The target is a discoidin domain-containing protein from an unclassified Streptomyces.

Target sequence: MRPGGSSLTDEELTSAWSPAGDARSGEVVVESPQPVTFDRVVLQEDITRGQRVESFAVDVWDGTAWKTVVQAGTIGYKRIEHLSAPVTTSKVRLRVLGARANPHVAKLGLYKAS

Starting nanobody, numbered sequentially along the chain: QVQLQESGGGLVQPGGSLRLSCAASGDDFNRYDMGWYRQAPGHQRELVAVKNINGFSLYTESVKGRFTISRDNARKMVYLQMNSLKPEDTAVYYCNAARGGRGGEFSLGGDYWGQGTQVTVSS

This is the structural model for those sequences.
């Protein structure tokens, strides 16, 4: 809750993505201007608000449908998921499937090992 | 070290469109992931979209396909094109700057906020 004073410069406010309305599940979609190739996904929760994510998935768009490339449990301070093979797509979806309370995702990264 | 000022809000009918602008001042604009958040009365502020320093966009599901975030680093501007507006989109919309990372990384939420611009979609 942030009554009346969002002019502060600290990170206590809305420094992360959270599902709307105190929901314990939700999703975000990443779009790139050109297809991106990646073989790992990095996620971080805002640990100052506790570790809350219990289950998540990452999907990629193949041109006709979403395909799940990660299904995992907790995120915590930092979670790195290595894919079995690189994927190329212009759309990636993070789904938080369950959490013990409204989660706060502070970082989402897509990377490829050189 | 970034100051943000939003504009472009207003009253619109369902199905209509608006384009929000966020003018930034200060140093190193090109090093910030830029975002739009919104807050309706009685609700917590929620992420709408982020445009990172490498041109990747992230959208919350409720706006995907309807809203488009863009940025112009030379003019230090961030935009949110909002199409197919619904009453549920009614909120104060805030521009946000977060120090960006590398690659396809998003920093979700940051230190610098604008004062907000009201968008009202009424049936």

All structures and binding outcomes here are computed, and none has been tested by experiment.

What happens on changing the binder's tyrosine 59 to methionine? This CDR2 residue forms a backbone hydrogen bond with target Val29 and rests against target Glu31. Predicted affinity is essentially unchanged, so the parent sequence, the best design so far, stays. Methionine keeps the hydrogen bond but loses the Glu31 contact, suggesting that the ring's packing is dispensable here.

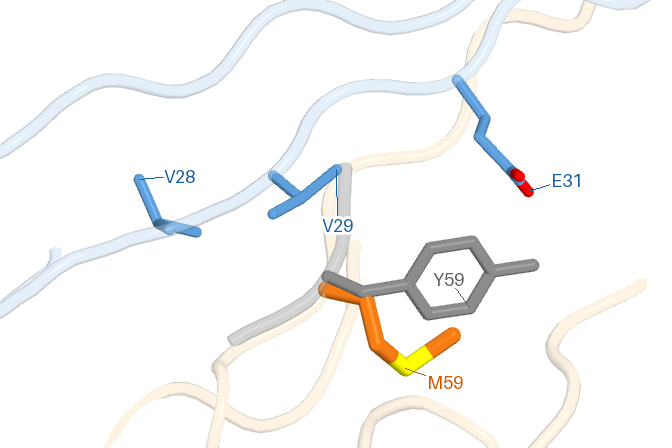
Tyrosine 59 to methionine near target Val28, Val29 and Glu31, with the old side chain gray, the new one orange and target residues blue. Each close-up shows one of several predicted models, with close polar atoms joined by dashes; the text counts only contacts that most of the models share.

Can CDR3 accommodate glutamate 105 to aspartate together with leucine 108 to tryptophan? The glutamate forms a salt bridge with target Lys107 and a hydrogen bond with Tyr111, while the leucine's backbone bonds to target Ala16 and Ala106. The variant ranks worse and is dropped. The binder docks differently, with Asp105 against target Ala16 and Trp108 making no stable contact. Shorter reach, added bulk or both may be responsible.

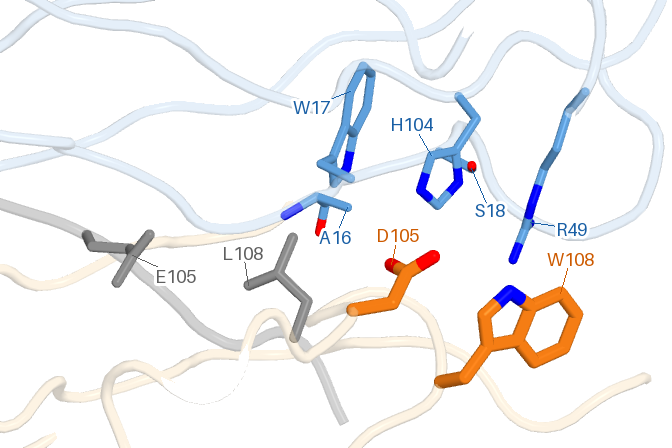
Glutamate 105 to aspartate and leucine 108 to tryptophan near target Ala16, Trp17 and His104, with the old binder laid onto the new pose.

What about serine 107 to threonine with glycine 109 to asparagine? In CDR3, the serine only grazes target Ala106 and Lys107, and the glycine grazes target Thr14 to Ala16. This variant is predicted to bind better and becomes the parent sequence. Thr107 remains peripheral and binder Leu108 stops packing on target Ala16, but Asn109 gains a backbone hydrogen bond with target Ser15. That bond may explain the gain, though neither substitution is tested alone.

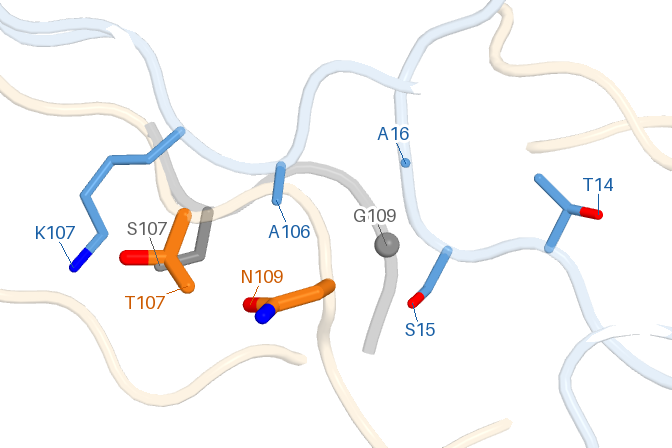
Serine 107 to threonine and glycine 109 to asparagine near target Ser15, Ala106 and Lys107.

How does phenylalanine 106 to tyrosine fare? This CDR3 ring lies against target Val30, and its backbone bonds to target Leu108. Predicted affinity is far lower, and the substitution is rejected. No reliable docking arrangement emerges, perhaps because the added hydroxyl finds neither room nor a partner in this hydrophobic patch.

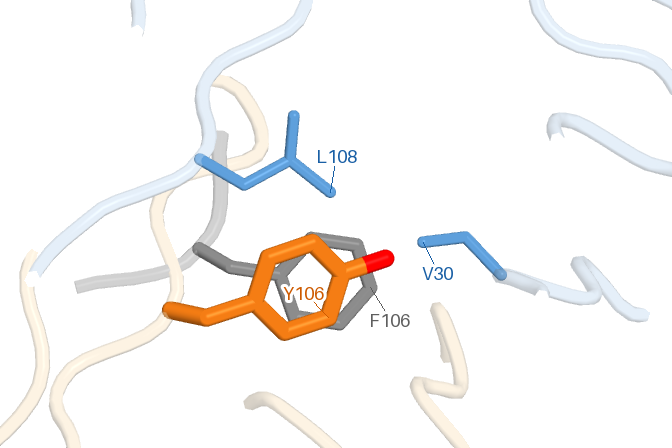
Phenylalanine 106 to tyrosine near target Val30 and Leu108.

What follows from asparagine 109 to leucine? The binder's asparagine holds target Ser15 through a backbone hydrogen bond. The variant is far superior by the score and takes over as the parent sequence. Leu109 still bonds to Ser15 and now packs on target Ala106, while binder Gly110 adds another bond to Ser15. The loop probably sits more snugly, which need not mean that a hydrophobic residue is required.

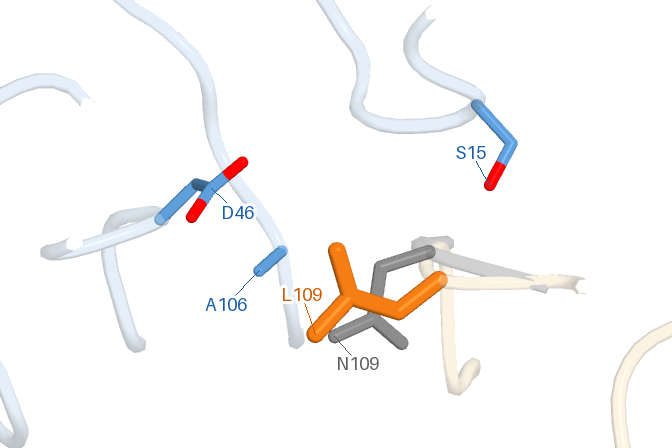
Asparagine 109 to leucine near target Ser15, Asp46 and Ala106.

Suppose tyrosine 59 to leucine is paired with leucine 109 to asparagine? The tyrosine engages target Val29 and Glu31, and the leucine target Ser15 and Ala106. The pair ranks far worse and is discarded. The model cannot place the binder with confidence, so contacts offer no explanation. The variant undoes the previous gain, but the change at 59 may also contribute.

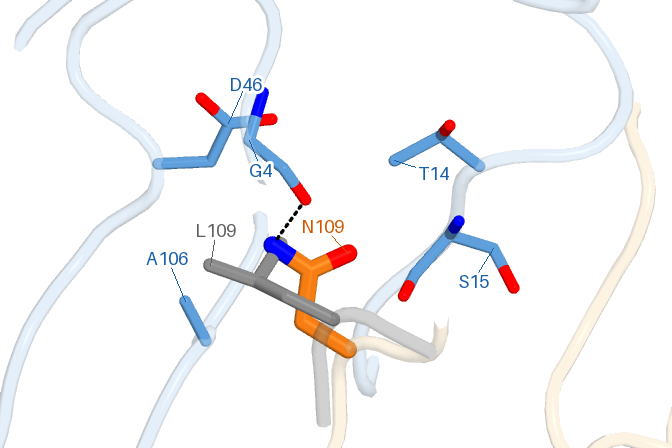
Leucine 109 to asparagine near target Thr14, Ser15 and Ala106.

What is the effect of phenylalanine 56 to tyrosine with leucine 108 to aspartate? The CDR2 phenylalanine packs on target Ser32 and Val36, while the leucine covers target Ala106 and bonds through its backbone to Ser15, Ala16 and Ala106. The variant is predicted to bind far worse, and the parent sequence stands. Its placement is uncertain. Burying a charge at 108 is a plausible cost, but cannot be separated from adding a hydroxyl at 56.

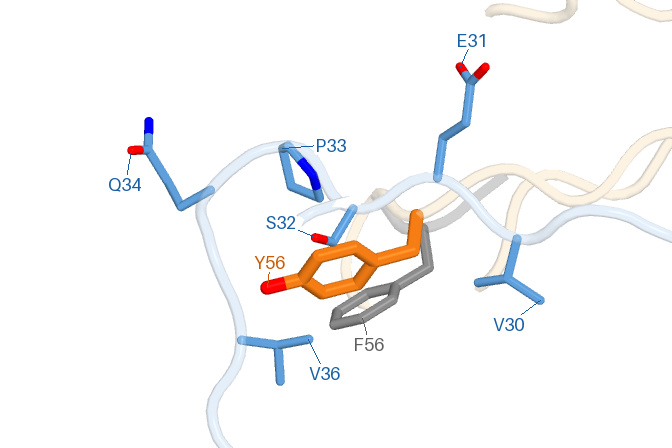
Phenylalanine 56 to tyrosine near target Ser32 and Val36, with the variant laid onto the earlier design's pose.

How do phenylalanine 56 to isoleucine and glutamate 105 to leucine work together? The ring touches target Ser32 and Val36, and the glutamate pairs with target Lys107 and Tyr111. The combination is far inferior by the score and is not kept. Ile56 reaches only Ser32, and Leu105 packs on target Leu110 instead of its former partners. The lost salt bridge and hydrogen bond are the likelier cause, since leucine can form neither with its side chain.

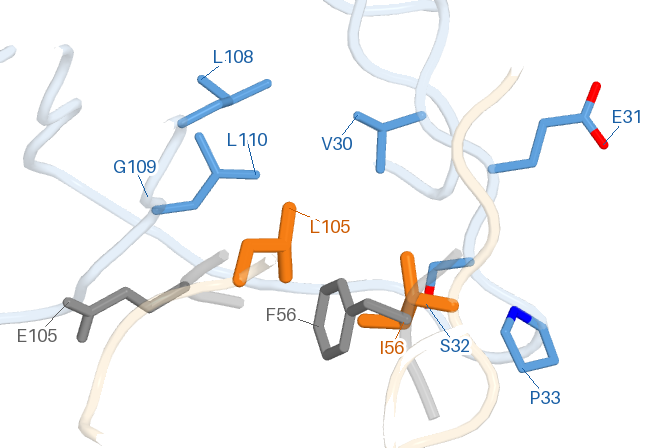
Phenylalanine 56 to isoleucine and glutamate 105 to leucine near target Ser32, Leu108 and Leu110.

What does tyrosine 59 to leucine do alone? The tyrosine bonds to the backbone of target Val29 and leans on Glu31. Predicted affinity falls sharply, so tyrosine stays. Leu59 merely brushes target Val28 and Val29, and the backbone bond that methionine preserved is gone. Branched leucine may disturb the pairing with this target strand where flexible methionine does not.

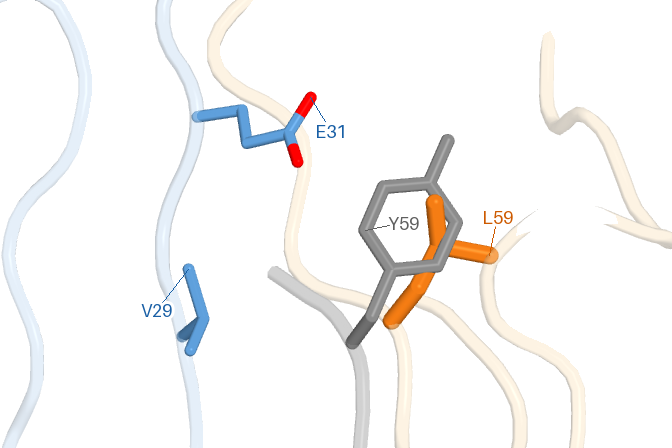
Tyrosine 59 to leucine near target Val29 and Glu31.

Does aspartate 111 to lysine matter, given that this CDR3 residue has no stable target contact? The variant ranks far worse and is set aside. Lys111 only skims target Thr14, but its neighbors shift: binder Leu108 and Leu109 gain contacts with target Val105, Thr14 and Ala106, while binder Tyr37 and Leu109 lose hydrogen bonds to target Ser15. The effect seems indirect and may depend on the surrounding loop.

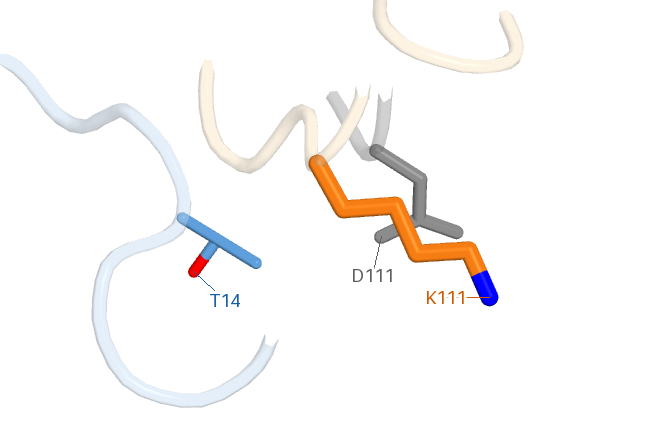
Aspartate 111 to lysine near target Thr14.

What if tyrosine 59 to leucine, threonine 107 to glycine and aspartate 111 to lysine are combined? The tyrosine holds target Val29 and Glu31, the threonine grazes target Ala106 and Lys107, and the aspartate has no lasting partner. The variant is predicted to bind far worse and is abandoned. No dependable complex is modelled. Two of these substitutions already rank poorly alone, so glycine's role is unknown.

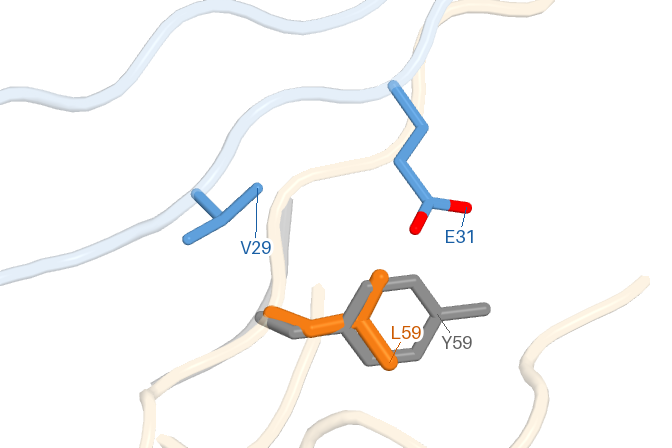
Tyrosine 59 to leucine near target Val29 and Glu31, with the variant laid onto the earlier design's pose.

And phenylalanine 56 to isoleucine, leucine 109 to asparagine and aspartate 111 to lysine? The phenylalanine touches target Ser32 and Val36, the leucine target Ser15 and Ala106, and the aspartate nothing consistently. Predicted affinity is higher, and all three enter the parent sequence. Ile56 keeps Ser32, Asn109 packs on target Thr14 and Ala106, Lys111 skims Thr14, and binder Tyr37 loses its bond to the Ser15 backbone. These contacts do not explain the gain. Each substitution appears earlier in a poorly ranked variant, so their effects seem to depend on one another.

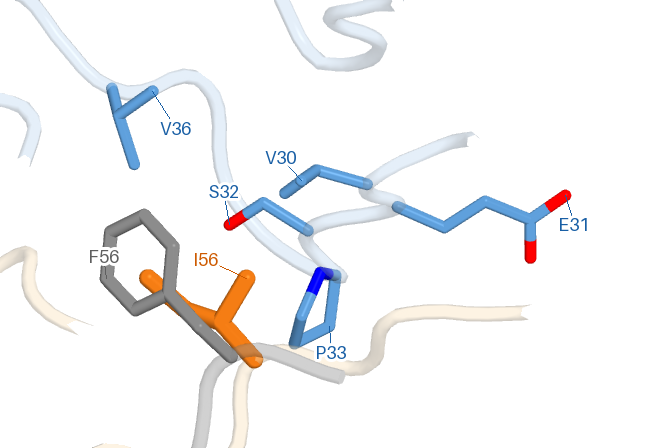
Phenylalanine 56 to isoleucine near target Ser32, Pro33 and Val36.

How does the interface respond to leucine 58 to methionine? This CDR2 leucine sits on target Val28 and Val30. The variant ranks about level, leaving the parent sequence in place. Met58 keeps both contacts and reaches target Leu108, while framework Glu61 loses its backbone bond to target Glu27. The gain and loss may cancel.

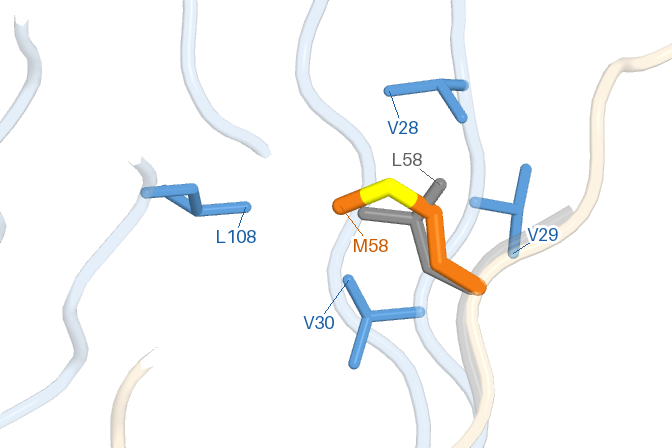
Leucine 58 to methionine near target Val28, Val30 and Leu108.

What comes of tyrosine 59 to histidine with asparagine 96 to glycine? The tyrosine engages target Val29 and Glu31, while the CDR3 asparagine lightly touches target Ser15. The variant is far inferior by the score and is rejected. His59 keeps tyrosine's contacts, but Gly96 makes none, binder Lys64 leaves target Val29, and binder Leu108 loses its bonds to target Ser15 and Ala16. Glycine may loosen the base of CDR3, although histidine cannot be ruled out.

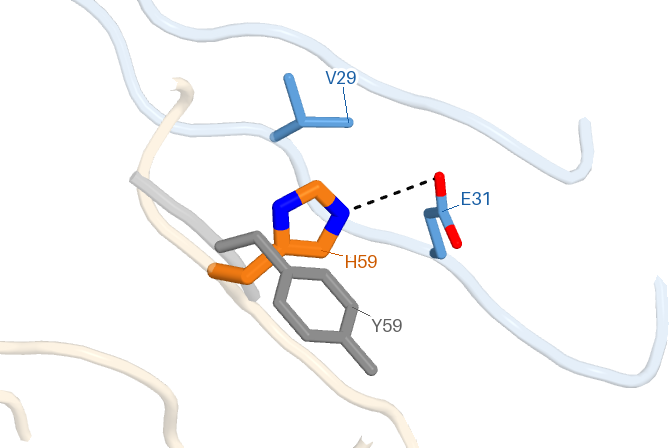
Tyrosine 59 to histidine near target Val29 and Glu31.

Where do leucine 58 to phenylalanine, tyrosine 59 to arginine and phenylalanine 106 to leucine lead? These residues line the target's stretch from Val28 to Glu31, with 106 also bonding to target Leu108. Predicted affinity is much lower, and none is retained. Leu106 keeps its contacts, Phe58 trades target Val30 for Trp17, and Arg59 loses the Val29 bond. Binder Gln44 and Glu61 also lose bonds to target Asn102 and Glu27. Disrupted pairing along the target strand is a likely cause, despite some new CDR3 packing.

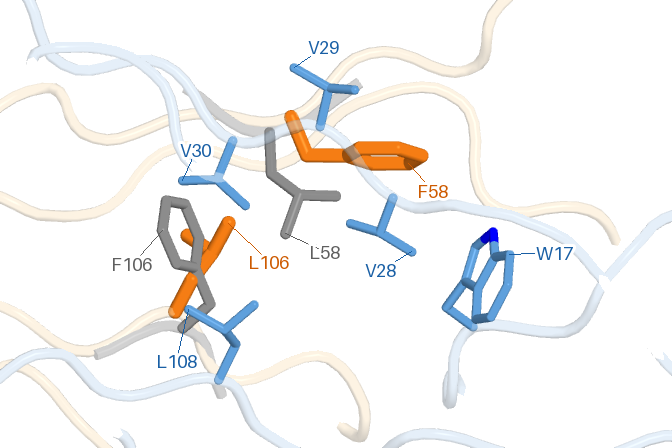
Leucine 58 to phenylalanine and phenylalanine 106 to leucine near target Trp17, Val28, Val30 and Leu108.

What results from glycine 104 to alanine with asparagine 109 to leucine? In CDR3, the glycine's backbone bonds to target Leu110, and the asparagine packs on target Thr14 and Ala106. Predicted affinity barely moves, and the parent sequence is unchanged. Ala104 keeps the bond and adds packing on Leu110, while Leu109 exchanges Thr14 for target Asp46. Leucine's earlier advantage is not evident in this setting.

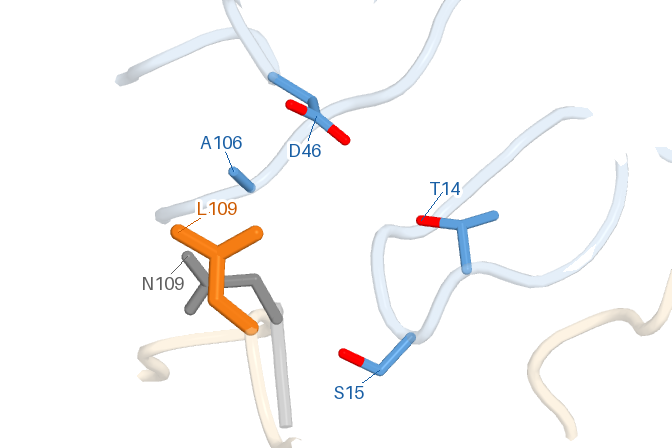
Asparagine 109 to leucine near target Thr14, Asp46 and Ala106.

The best design overall carries phenylalanine 56 to isoleucine, serine 107 to threonine, glycine 109 to asparagine and aspartate 111 to lysine. It ranks far better than the start, with a confidently predicted interface.

Final sequence: QVQLQESGGGLVQPGGSLRLSCAASGDDFNRYDMGWYRQAPGHQRELVAVKNINGISLYTESVKGRFTISRDNARKMVYLQMNSLKPEDTAVYYCNAARGGRGGEFTLNGKYWGQGTQVTVSS

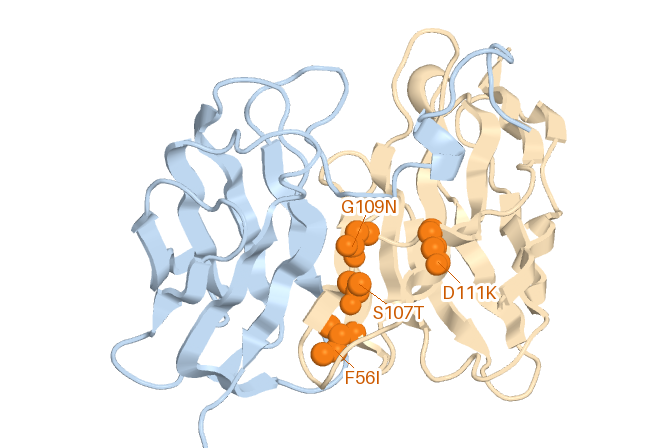
The final complex, with the target pale blue, the binder pale orange and side chains that differ from the start as orange spheres.

The predictions favor a binder that pairs its backbone with two target strands: binder residues 57, 59 and 61 with target Glu31, Val29 and Glu27, and binder residues 104, 106 and 108 with target Leu110, Leu108 and Ala106. The preferred side chains are leucine or methionine at 58 and phenylalanine at 106 over the target's valines, tyrosine or methionine at 59, glutamate at 105 for target Lys107 and Tyr111, and leucine at 108. Hydrogen bonds around target Ser15 also appear valuable.

The predictions argue against leucine at 59 and tyrosine at 106 and, on the weaker evidence of combined substitutions, against replacing Glu105, Leu108 or Asn96. Binder positions 56, 109 and 111 are best chosen together, since a substitution that ranks poorly in one setting can belong to a better design in another.